# Minibinder design against a bacterial BFN domain-containing protein

Target, a BFN domain-containing protein: MSETKLLEVSVQGIALDHDRSHPVVLLKTLEDEEVLPIWIGTAEATAIFTVLAGRSFERPMTHDLLKIIIDVLGARVGRIEITGIQNDTYFARIILNRGEDVFYIDARPSDSIALALRAEAPLFIDKELFDKYKRRVNLGEGEDDIDDGLDDFESNDFDEFEF

Starting minibinder: MKILKKYILILSDGSYFEMIVVYDDEDGLYRTYQFQFNGNGEVLKKKRKTFKTKDELDENIKEFFEIMFDIFLEALQ

All structures and outcomes here were predicted by computer, and none was measured in an experiment.

## 1. F65W

As a result of F65W, predicted affinity rose sharply. In the binder's helix, Phe65 had rested against the target's Phe49, Leu52 and Ala53, and tryptophan kept those partners. Its larger ring probably covered this hydrophobic patch more fully. Elsewhere, binder Lys6 gained a salt bridge to target Asp147. The variant became the parent, the design on which further substitutions were made.

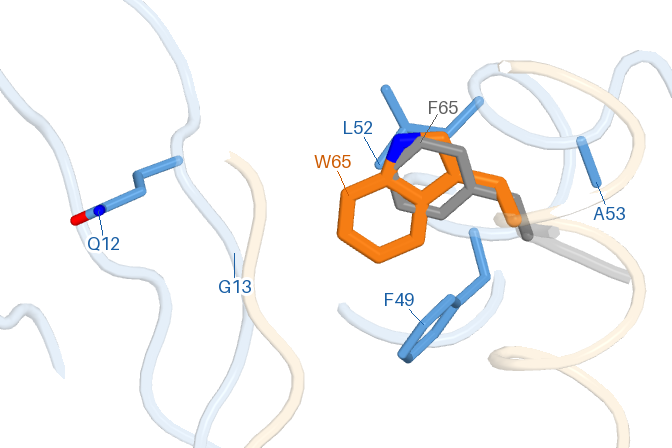
F65W beside target Phe49, Leu52 and Ala53, with the old side chain gray, the new one orange and target residues blue. Dashes in these pictures mark polar contacts in a single prediction; the discussion ignores those that don't recur across predictions.

## 2. K62R

In the prediction, the K62R variant looked like neither a better nor a worse binder than the parent. Lysine and arginine at this helix position both lay against target Ala53, which offers no charge to pair with. Binder Lys6 lost its salt bridge at no evident net cost, so that bridge probably contributed little. The parent was retained.

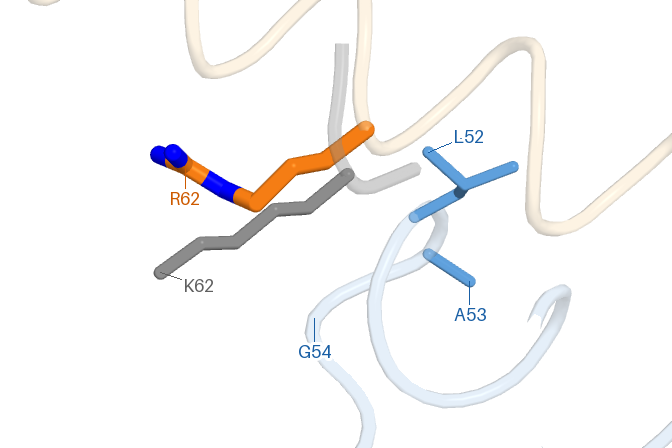
K62R with target Leu52, Ala53 and Gly54.

## 3. I8V/L76T

It seemed that I8V/L76T, when placed in the parent, was favorable to predicted binding. In the binder's first strand, Val8 kept isoleucine's backbone hydrogen bonds to target Gln12 and Ile14 and its packing against Gln12 and Leu139. Both side chains are β-branched and suit such strand pairing. At the end of the helix, Leu76 had only grazed target Leu16 and Thr42, whereas threonine settled against Leu16.

Contacts also shifted along the target's 142–150 stretch, where binder Ile3 gained Glu143 and binder Ile20 gained Gly142. Neither substitution was tried alone, so the credit could not be divided. Both were carried forward.

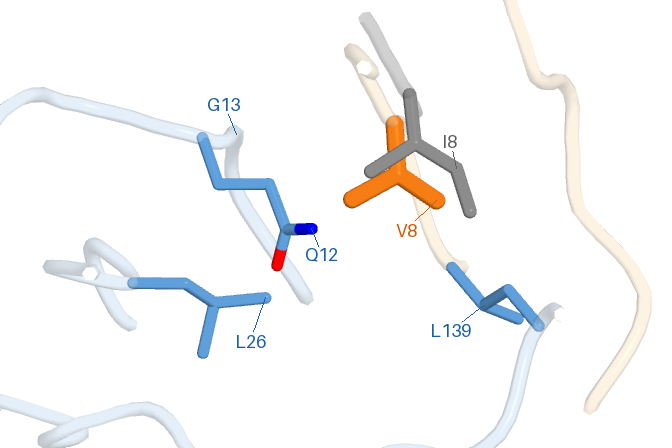
I8V with target Gln12, Gly13, Leu26 and Leu139.

## 4. F72M

The F72M variant showed much poorer predicted binding. From the binder's helix, Phe72 had reached into a largely nonpolar site formed by target Leu16, Pro23, Thr42, Ala45 and Phe49. With methionine, the binder could not be placed with confidence. A flexible chain, although hydrophobic, probably could not fill that site as the rigid ring had. Phe72 stayed.

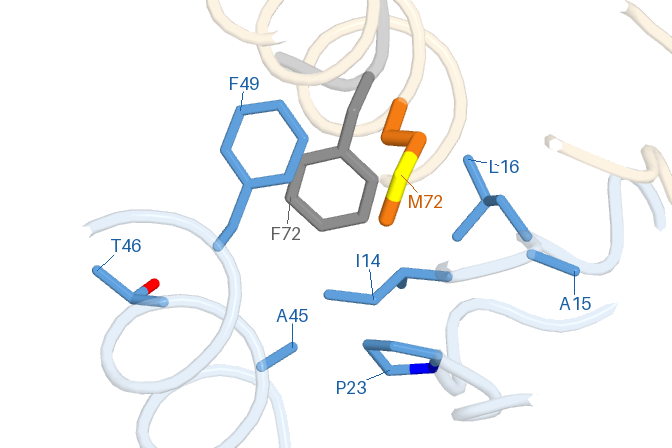
F72M among target Leu16, Pro23, Ala45 and Phe49.

## 5. L11A

With L11A, the binder was predicted to bind the target far less readily. Leu11, in the first strand, had only brushed target Leu16, yet the alanine variant had no reliable bound structure. So slight a contact did not explain the loss. Leucine may have supported the binder's own fold, and it was kept.

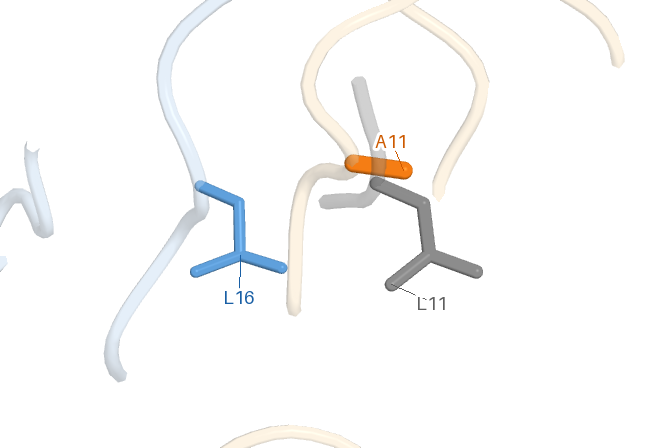
L11A near target Leu16.

## 6. L9Q

As a result of L9Q, modelled affinity fell steeply. Leu9, also in the first strand, had packed against target Ile14. Glutamine touched both Ile14 and Phe49, while binder Lys6 and Ile20 lost contact with target Glu143. The likely problem was a polar amide set against hydrocarbon, where it would shed water without gaining hydrogen bonds in return. The variant was dropped.

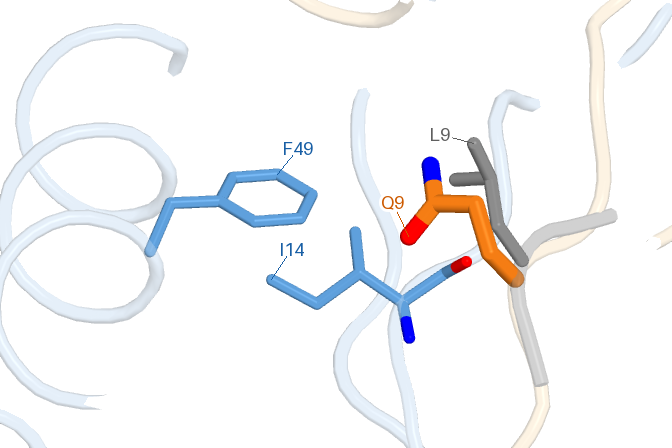
L9Q with target Ile14 and Phe49.

## 7. M68I

The M68I variant looked like a far worse binder than the parent in the model. Met68, in the helix, had made only glancing contact with target Phe49, and isoleucine left the binder's position uncertain. That contact alone did not account for the result. A β-branched side chain may have strained the helix or crowded its neighbors. Methionine was retained.

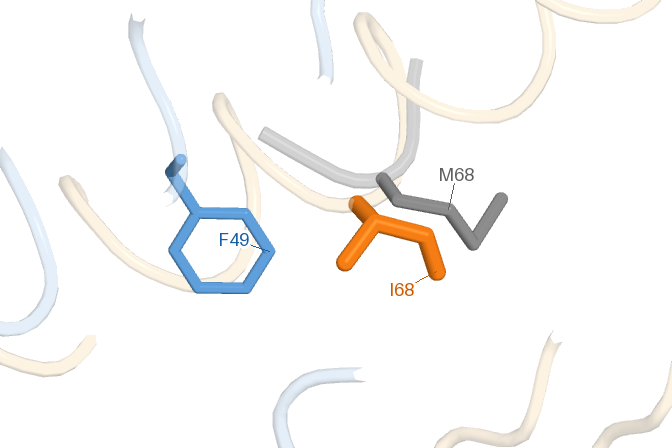
M68I near target Phe49.

## 8. E63D

It appeared that E63D was strongly unfavorable to computed binding. Glu63, in the helix, had just reached target Phe158, while the shorter aspartate made no lasting contact. The binder shifted on the target, its Gln34 and Gln36 leaving target Phe161 and its Lys46 losing packing against target Asp152. The charge was unchanged, so aspartate's shorter reach or weaker helix preference may have been responsible. The parent stood.

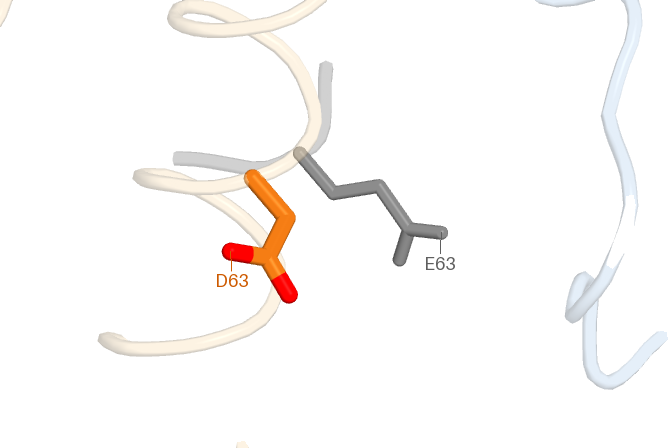
E63D, with the old binder laid onto the new pose and no target residue close enough to draw.

## 9. L44M

The L44M variant showed essentially unchanged predicted binding. Neither side chain at this position in the fourth strand touched the target consistently. Binder Gln34 and Gln36 again lost target Phe161, and binder Ile71 lost target Phe163. These contacts with the target's tail thus seemed dispensable, and were unlikely to explain the E63D result by themselves. The substitution was not kept.

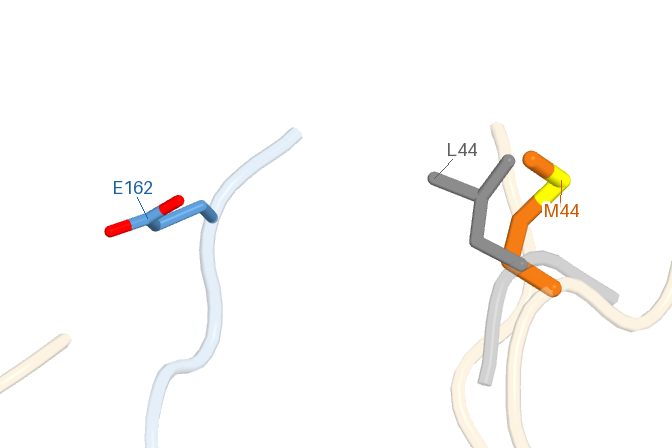
L44M near target Glu162.

## 10. L9V/F64L

Carrying L9V/F64L, the binder was expected to bind the target much less readily. Leu9 had lain against target Ile14, whereas Phe64, in the helix, had no regular target partner. The variant gave no dependable model of the complex. Valine may have been too short to fill the space by Ile14, or losing the Phe64 ring may have loosened the binder's core. The two effects could not be separated, and both substitutions were discarded.

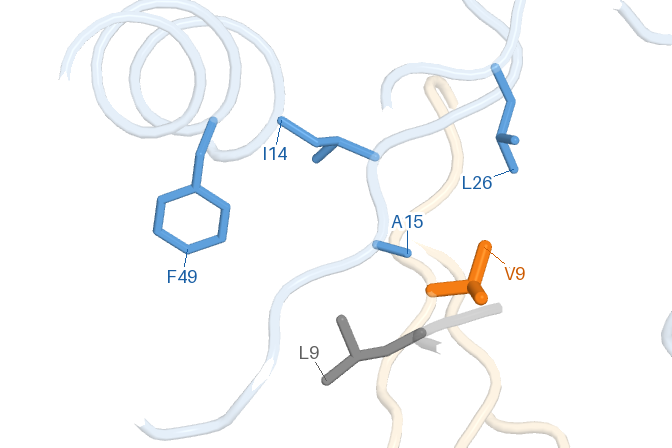
L9V with target Ile14, Ala15, Leu26 and Phe49.

## 11. L9F

As a result of L9F, predicted affinity increased. Where leucine had met only target Ile14, phenylalanine also reached Leu16 and Phe49, and binder Trp65 gained contact with target Gly13. Glutamine had reached Phe49 too, so the benefit probably came from covering this patch with a broad, nonpolar side chain. The variant became the parent.

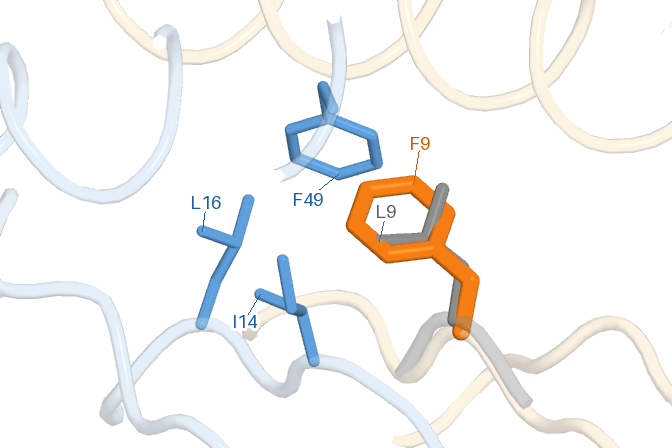
L9F against target Ile14, Leu16 and Phe49.

## 12. M1R/S12P

The M1R/S12P variant looked about equal to the parent in predicted binding. At the binder's N-terminus, Met1 had packed against target Ile146, while arginine moved to Leu150 and formed a salt bridge with Asp151. In the loop after the first strand, proline kept serine's contact with target Leu16 and added Asp17, but lost the backbone hydrogen bond to His18. These changes were either minor or offsetting, and neither substitution was adopted.

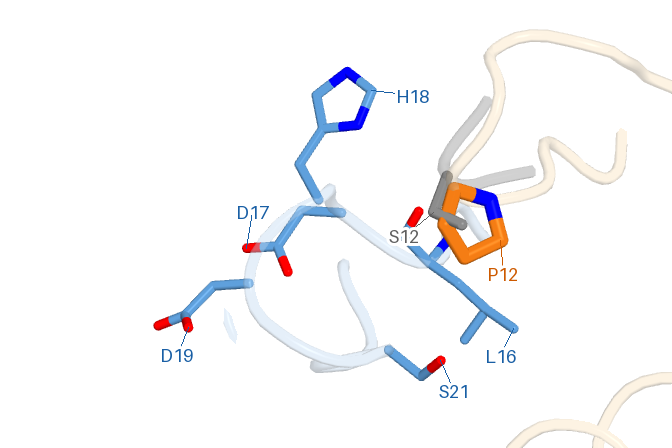
S12P beside target Leu16, Asp17 and His18.

## 13. K5M

It seemed that K5M was inconsequential for modelled binding. In the first strand, lysine's hydrogen bond to target Ser10 gave way to methionine packing against target Gln12 and Lys28. One modest contact with a polar surface had probably replaced another. Lys5 remained.

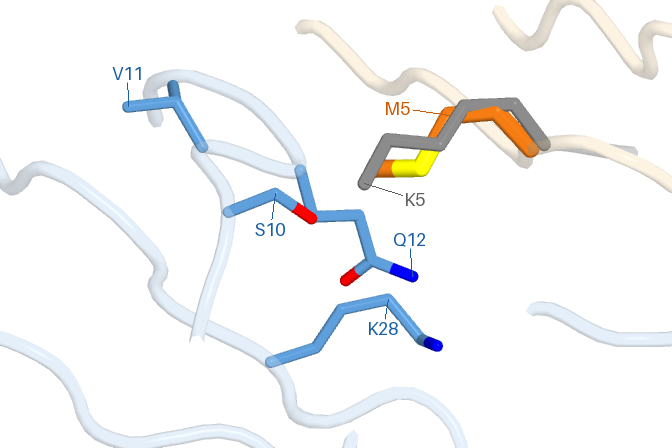
K5M with target Ser10, Gln12 and Lys28.

## 14. K5M/S12P

The K5M/S12P variant showed no clear change in predicted binding. Met5 again traded the hydrogen bond to target Ser10 for packing against Gln12. Pro12 lay along target Leu16, Asp17, His18 and Arg20, without serine's hydrogen bond. Since K5M alone had been neutral, the proline probably added little despite its wider contact. The parent was unchanged.

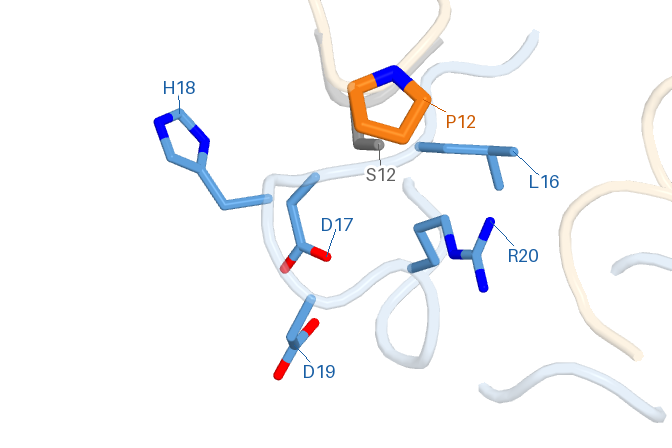
S12P along target Leu16, Asp17, His18 and Arg20.

## 15. F9W/Q34E

Given F9W/Q34E, the binder was predicted to engage the target far less readily. Phe9 had fitted against target Ile14, Leu16 and Phe49, and Gln34, in the third strand, against target Phe161. No trustworthy binding arrangement emerged for the variant. Tryptophan may have overfilled its site, or glutamate may have been repelled by the target's acidic tail. Neither was tested alone, and neither was kept.

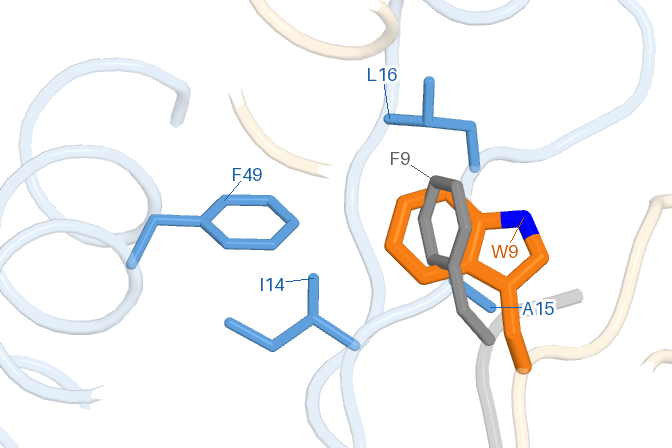
F9W with target Ile14, Leu16 and Phe49.

## 16. M1R/F64W

With M1R/F64W, computed affinity held. Arg1 again exchanged methionine's contact with target Ile146 for Leu150, this time without a salt bridge. Trp64 skimmed target Phe163, where phenylalanine had made no sustained contact. Both positions appeared peripheral to the interface, and the parent was retained.

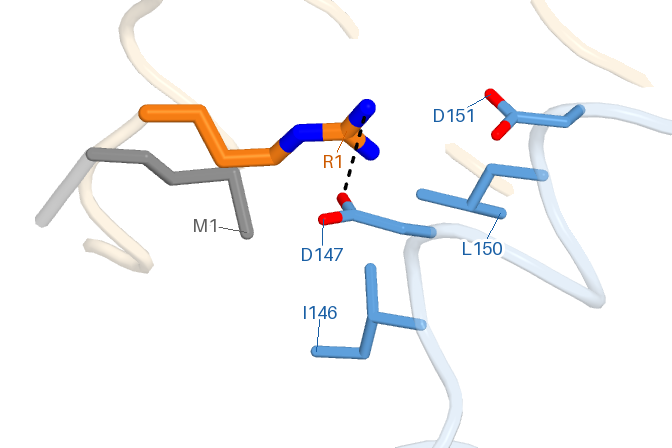
M1R with target Ile146, Leu150 and Asp151.

## The resulting design

The best design carried I8V/F65W/L76T and L9F. It was predicted to bind far better than the starting design, with a confidently modelled interface.

Final sequence: MKILKKYVFILSDGSYFEMIVVYDDEDGLYRTYQFQFNGNGEVLKKKRKTFKTKDELDENIKEFWEIMFDIFLEATQ

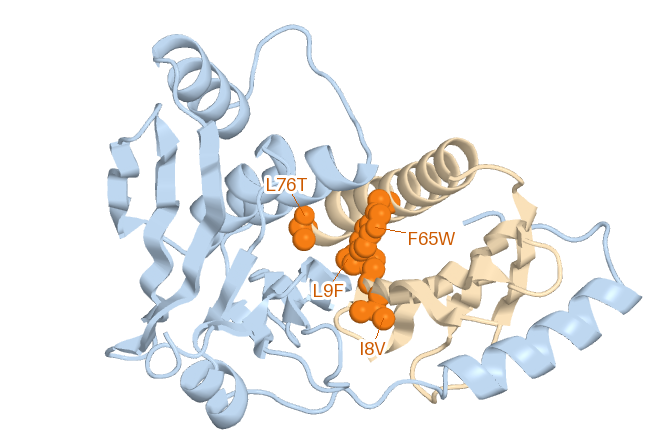
The final complex, with the target pale blue, the binder pale orange and the side chains that differ from the start as orange spheres.

## What this target wants from a binder

The predictions favored aromatic side chains around target Phe49. Binder Trp65 covered Phe49, Leu52 and Ala53, Phe9 spanned Ile14, Leu16 and Phe49, and Phe72 occupied the site by Leu16, Pro23 and Ala45. Beside them, binder Val8 and Ile10 paired through their backbones with the target's Gln12–Leu16 strand, with Val8 favored only in combination with Thr76. Binder Phe69 also packed against target Phe49, and binder Glu66 and Asp70 formed salt bridges with target Arg55, though these three positions were never varied.

Substitutions at binder positions 1, 5, 12, 44 and 62 made little predicted difference in the variants that carried them. The models disfavored polar glutamine at binder position 9 and flexible methionine at 72. Valine and tryptophan at 9, leucine at 64 and glutamate at 34 remained suspect, having fared badly only in pairs. The predictions also favored keeping binder Leu11, Glu63 and Met68, where alanine, aspartate and isoleucine, respectively, were costly even though the original residues scarcely met the target.